Side-chain changes in a minibinder against thiamin-phosphate pyrophosphorylase

The target is thiamin-phosphate pyrophosphorylase from Gammaproteobacteria, possibly a single domain of the enzyme.

Target sequence: MYQPDFPSVPFRLGLYPVVDSVTWIERLLAAGVRTLQLRIKDKRDSEVEEHVVAAIALGRKYHARLFINDYWRLAIKHQAYGVHLGQEDLETTDLSAIRNAGLRLGVSTHDDMEN

Starting minibinder: REIIFRVTFADAGDDTRSVRDGDVQIRVRRNGNRFTFVWREGDERLELIIDLDDDDEDAYQVELRLFTDNFELIIQASRDGNRLTFLVLRRDRQ

Computed backbone of the complex, before any changes:
């Protein structure tokens, strides 16, 4: 059951930055961005935890919708706004845990435009 | 120094445009009403997903202005019907 008293889109902002550093998270928030993603690839949870914590803290400071890519256990532990996952990850992720923690979930199948 | 990158996509097909100016690399890919913008400069990388969905016929525009110690970056994307325009201005700060 979704939340019908929430606006589906608060305004027509289709801008969604995806960055791999806390420095960029802070720059974007200072510039007025309020929906964004931290995407750090190919690291263990222990290697990224401090960055995830810092990004979440910045997201709270600015009342932003900050999504954590891939690291759903850290996102739950540190009470992120939401988690972003590739569709290939859904079968190996405890989606009930994410939902029960109250986190939003973003899913995509077209993240391979990187070069 | 100053970099200006402006591109207009008149058709609805997929397309990619790019420019390189020294260590600055910009790439914009269009898929329908969606842009994927990637900026690279040295070790810094910024990716933006810009969705100019067409649930009505009014013009849509988004703008992002970023200021760092070293440069200003202004990004504008707009849609008017099937015509999409993308603009990036990068300017060194003194």
């Amino acid at each position: 059951m979704y939340q019908p008293d929430f606006p589906s889109v608060p305004f027509r902002l289709g801008l969604y930055p995806v960055v791999d550093s806390v420095t960029w998270i802070e720059r974007l928030l200072a510039a007025g961005v309020r929906t964004l993603q931290l995407r750090i690839k190919d690291k263990r949870d222990s290697e990224v935890e401090e960055h995830v914590v810092a990004a979440i803290a910045l997201g709270r400071k600015y009342h932003a919708r900050l999504f954590i890519n891939d690291y759903w256990r850290l996102a739950i532990k540190h009470q992120a706004y939401g988690v972003h996952l590739g569709q290939e990850d859904l079968e190996t992720t405890d989606l009930s845990a994410i939902r029960n923690a109250g986190l939003r979930l973003g899913v995509s199948t077209h993240d391979d435009m990187e070069n | 120094r100053e970099i200006i990158f402006r591109v207009t996509f008149a058709d609805a097909g997929d397309d990619t445009r790019s420019v390189r100016d020294g260590d600055v690399q910009i790439r914009v890919r269009r898929n329908g009403n969606r842009f994927t913008f990637v900026w690279r400069e040295g070790d810094e990388r910024l990716e933006l997903i810009i969705d100019l969905d067409d649930d009505d016929e009014d013009a849509y525009q988004v703008e992002l202005r970023l200021f760092t110690d070293n440069f200003e970056l202004i990004i504008q994307a707009s849609r008017d019907g099937n015509r999409l325009t993308f603009l990036v201005l990068r300017r060194d700060r003194q």

Every structure here is predicted, and every binding outcome is inferred from those structures without measurement.

The first variant carries E44W and D55Q, and its predicted affinity is far lower than that of the starting design. Binder Glu44, on strand 5, forms a salt bridge with Arg27 on a target helix, while loop residue Asp55 only grazes target Arg12. Tryptophan cannot supply the negative charge, a plausible cause, but the variant has no reliable placement from which to read new contacts.

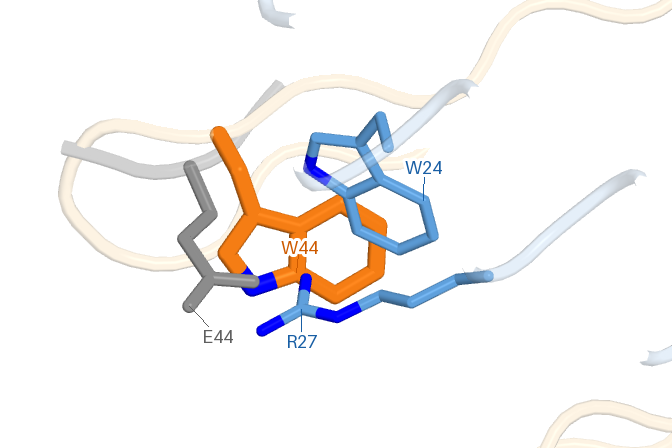
E44W near target Trp24 and Arg27, with the variant laid onto the earlier pose, the old side chain gray, the new one orange and target residues blue. Here and below, any dashes link polar atoms that lie close in one sampled model; a bond that most other predictions lack is treated as absent in the text.

Combining E47Y with R65E is predicted to impair binding. Position 47 of strand 5 keeps its backbone hydrogen bond and packing with target Val18, and the tyrosine also reaches target Met113. Position 65 only brushes target Ala31 with either charge. These contacts do not explain the decline, and the starting design remains the running best.

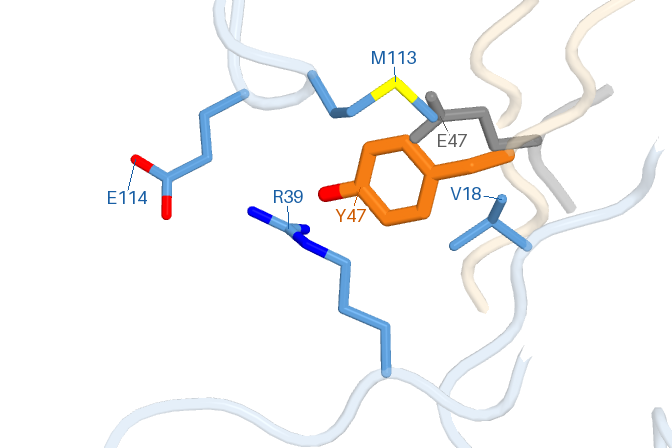
E47Y with target Val18, Arg39, Met113 and Glu114.

With R29M and L46I, predicted affinity falls sharply. Binder Arg29 has no steady contact in the starting design, whereas Leu46 on strand 5 lies against the target's helical Trp24 and Leu28. Isoleucine branches closer to the backbone and may fit that surface poorly, although the variant's placement is too uncertain to tell.

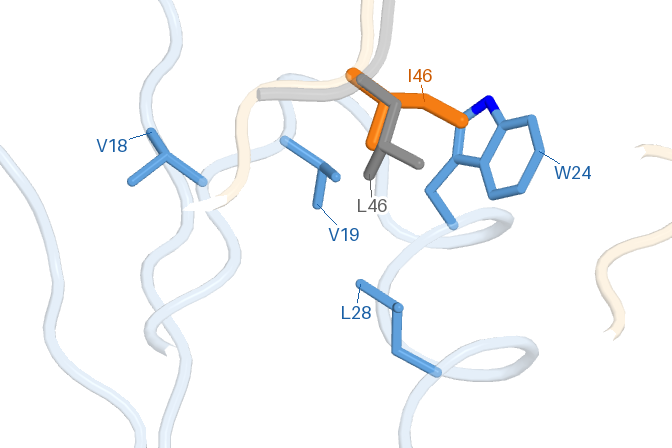
L46I with target Val18, Val19, Trp24 and Leu28.

The pair E2V and L66I is predicted to improve binding. Position 2 stays clear of the target. On strand 6, Leu66 contacts target Trp24 and Leu28, and Ile66 retains only Trp24, so the interface offers no obvious explanation. Both new residues are β-branched and may suit their strands better. This variant becomes the running best.

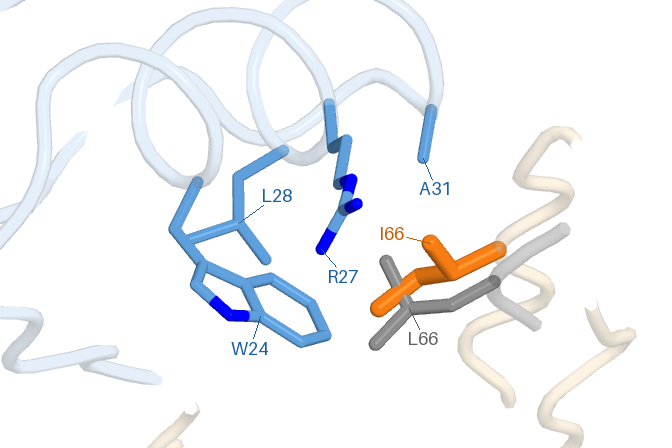
L66I with target Trp24, Arg27, Leu28 and Ala31.

E44W together with Y60W is strongly disfavored by the calculation. In the running best, Glu44 hydrogen-bonds to target Trp24 as well as pairing with target Arg27, while binder Tyr60 just reaches target Leu13. Again no dependable complex emerges. Since both such variants with Trp44 have different partner changes, suspicion falls on the loss of the glutamate.

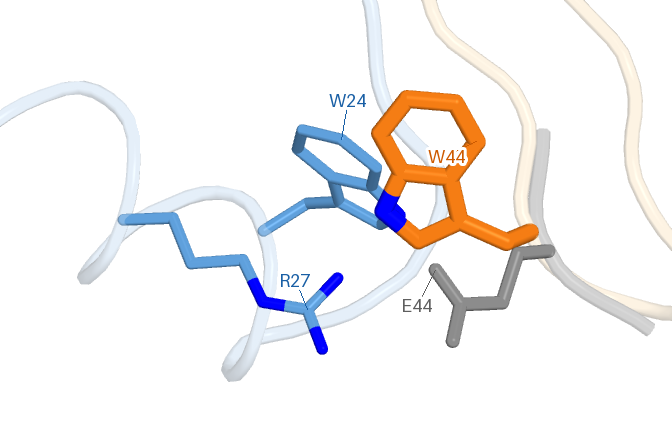
E44W near target Trp24 and Arg27, with the variant laid onto the earlier pose.

Predicted affinity rises with D51N and S78I. Asp51, on strand 5, makes a backbone hydrogen bond with target Gly14, whereas Asn51 only skims Leu13 and Gly14 in that loop. Position 78 on strand 7 has no steady contact in either form. Removing a charge beside a nonpolar loop could help, as could a better strand-forming residue at 78, but the contacts show no gain. Both changes enter the running best.

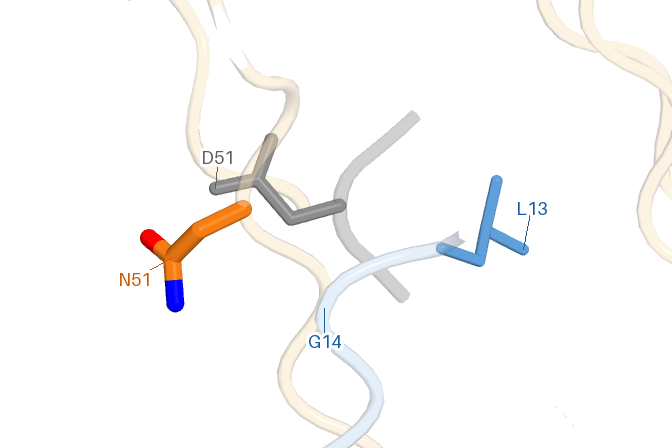
D51N with target Leu13 and Gly14.

For E44A with L73H, predicted affinity is much lower. Ala44 has neither the hydrogen bond to target Trp24 nor the salt bridge to target Arg27, and His73 loses the faint contact that the strand 7 leucine has with Trp24. The binder adopts a different pose, which suggests that the glutamate helps to fix its orientation.

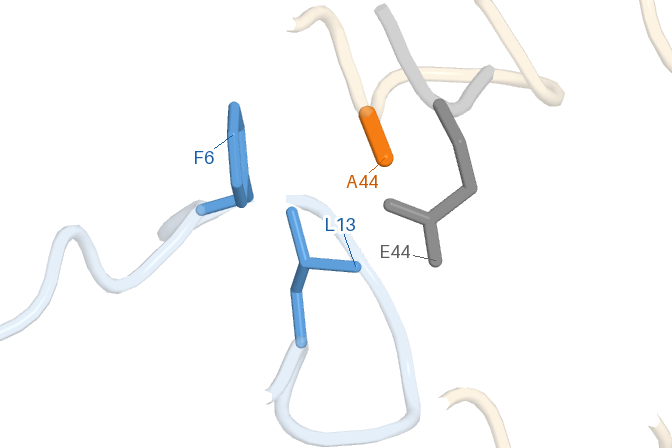
E44A with target Phe6 and Leu13, with the old binder laid onto the new pose.

A variant bearing R27Y and L73V is predicted to impair binding severely. In the running best, the binder's own Arg27 and Arg29 on strand 3, along with Thr36 on strand 4, rest against Met113 in a target loop. All these contacts disappear, and Val73 no longer brushes target Trp24. The flexible stem of arginine may accommodate methionine better than a rigid ring does.

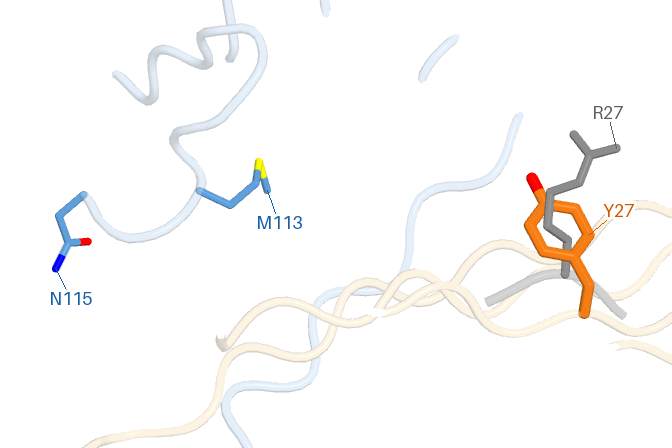
R27Y with target Met113 and Asn115.

Predicted affinity is lower with L48V and N51M. Val48 on strand 5 still meets target Leu15 and Pro17, as the leucine does, while Met51 retains only a light touch on target Gly14. The pose shifts and binder residues 27, 29 and 36 leave Met113. The shorter valine may seat the strand differently, though the two changes cannot be separated.

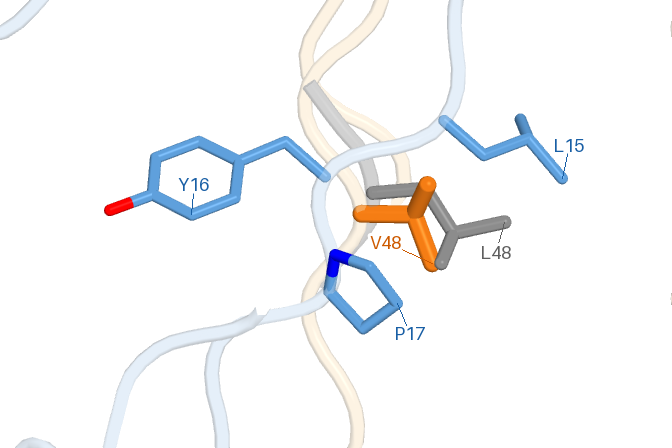
L48V with target Leu15, Tyr16 and Pro17.

The calculation disfavors E44D with L84F. Asp44 preserves the hydrogen bond and salt bridge to target Trp24 and Arg27, and adds packing on Trp24. Phe84 on strand 8 loses a marginal contact with target Leu13, and the binder's hold on Met113 is again lost. The decline is smaller than in the variants that remove the charge at 44, consistent with a need for a carboxylate there.

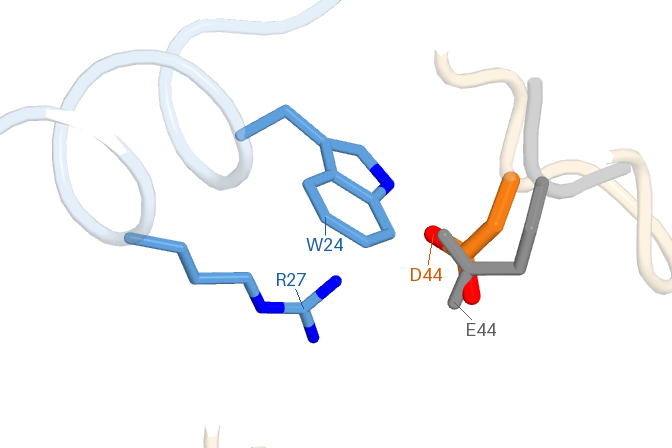
E44D with target Trp24 and Arg27.

When R27Q accompanies E44P, predicted affinity drops steeply. These changes replace an arginine that contacts target Met113 and the glutamate that engages target Trp24 and Arg27. Proline also lacks the backbone NH used in strand pairing and may distort strand 5. The complex cannot be modelled with confidence.

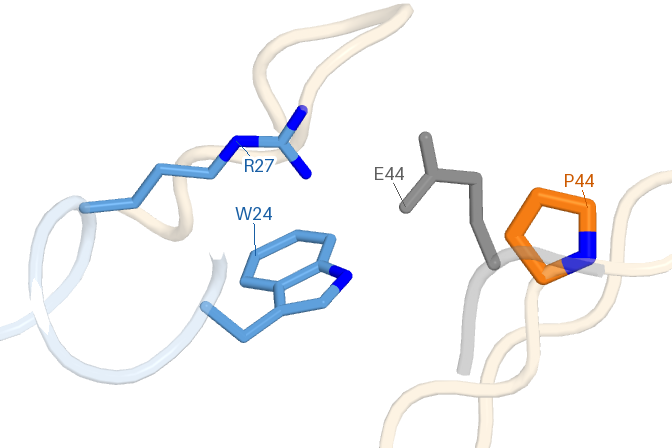
E44P near target Trp24 and Arg27, with the variant laid onto the earlier pose.

R27A with L46M also gives a far lower predicted affinity. Ala27 falls short of target Met113. Met46 stays on target Trp24 but exchanges Leu28 for Val19, and the pose shifts. Leucine's shape may be needed to span the two helical residues, although every variant that replaces binder Arg27 also fares badly.

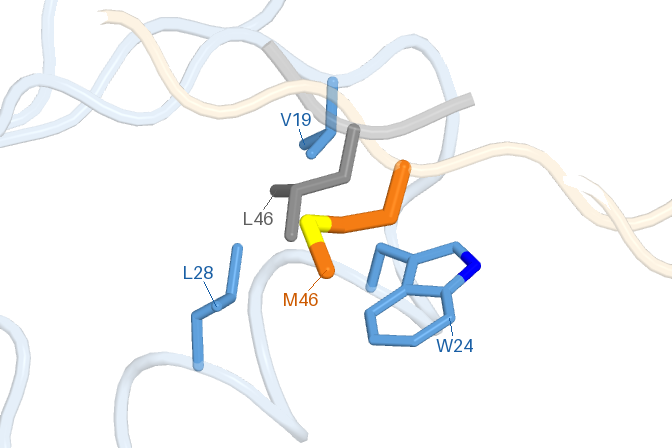
L46M with target Val19, Trp24 and Leu28.

The changes R29S and A59E are predicted to impair binding. Ser29 loses the arginine's contact with target Met113, binder Arg27 and Thr36 lose theirs too, and the binder shifts. Position 59 on strand 6 has no steady contact before or after, so shortening residue 29 is the more direct explanation.

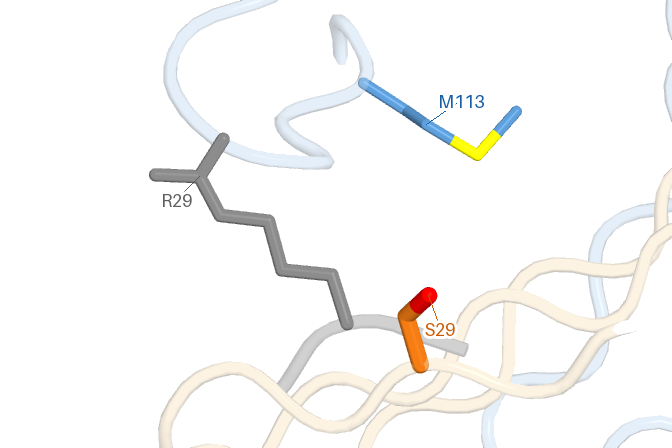
R29S with target Met113.

Predicted affinity falls with I49V and N51L. Val49 on strand 5 keeps the backbone hydrogen bond and packing with target Tyr16 but, being one carbon smaller than isoleucine, no longer reaches target Val18. Leu51 grazes target Leu13 and Gly14 much as asparagine does. The Met113 contacts vanish here too, although neither change is in that patch.

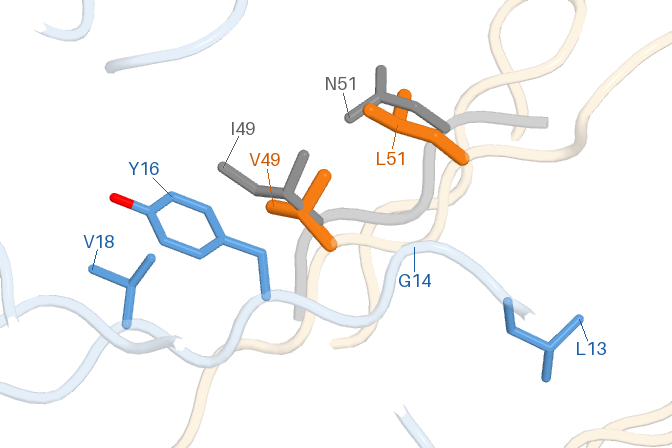
I49V and N51L with target Leu13, Gly14, Tyr16 and Val18.

Pairing T36L with I49V is likewise disfavored by the calculation. Val49 again holds target Tyr16 and misses Val18. Leu36, although larger than threonine, makes no steady contact with target Met113, and binder Arg27 and Arg29 also let go of it. The repeated result suggests that isoleucine's extra reach matters at 49.

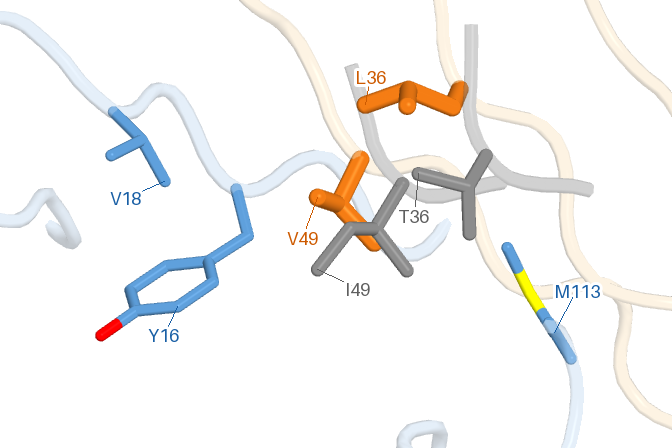
I49V and T36L with target Tyr16, Val18 and Met113.

With Y60S and L89T, predicted affinity is higher. In the running best, Tyr60 on strand 6 hydrogen-bonds to the backbone of target Arg12 and packs against Arg12 and Leu13, whereas Ser60 only skims Leu13. Position 89 remains off the interface. Elsewhere, binder Asp55 and Arg79 gain contact with target Leu13, and binder Leu64 with target Val33. Removing the ring may let the target loop settle closer to the binder. Both changes are kept.

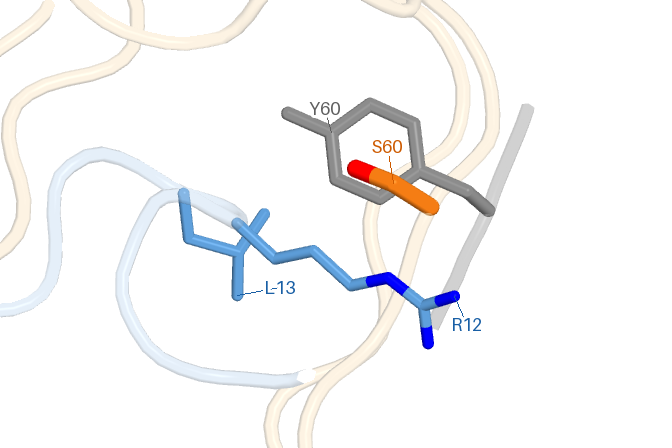
Y60S with target Arg12 and Leu13.

This variant is the overall best, carrying E2V, D51N, Y60S, L66I, S78I and L89T. Its predicted affinity is far higher than that of the start, and its interface is modelled with confidence.

Final design: RVIIFRVTFADAGDDTRSVRDGDVQIRVRRNGNRFTFVWREGDERLELIINLDDDDEDASQVELRIFTDNFELIIQAIRDGNRLTFLVTRRDRQ

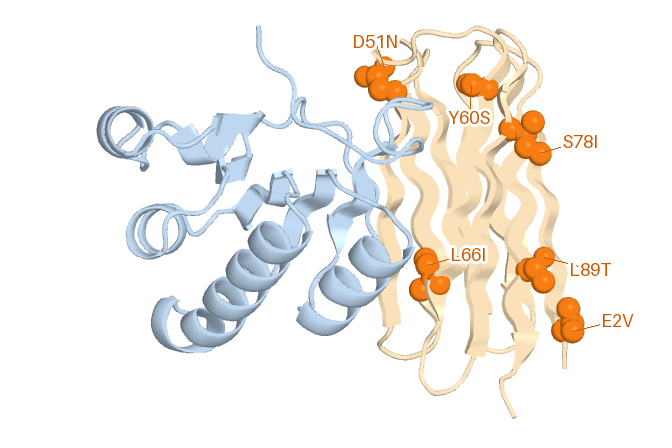
The final complex, with the target pale blue, the binder pale orange and side chains that differ from the start as orange spheres.

The predictions favor a binder whose strand 5 pairs with the target backbone, through Glu47 to Val18, Ile49 to Tyr16 and Asn51 to Leu13. Glu47 also forms a salt bridge with target Arg39 in the final model. Position 44 appears to need an acidic side chain, preferably glutamate, for target Trp24 and Arg27. Aliphatic residues cover the nonpolar surface: Leu46 on target Trp24 and Leu28, Leu48 on Leu15 and Pro17, Ile49 on Tyr16 and Val18, Leu64 on Leu15 and Val33, and Ile66 on Trp24 and the stem of Arg27. Binder Arg29 and Thr36 hold target Met113, and a small residue at 60 may leave room for target Leu13.

The calculation disfavors variants that remove the charge at 44, replace binder Arg27 or Leu46, shorten residues 29, 48 or 49, or lose the Met113 patch. Because the changes are all tested in pairs, these preferences for individual positions remain inferences.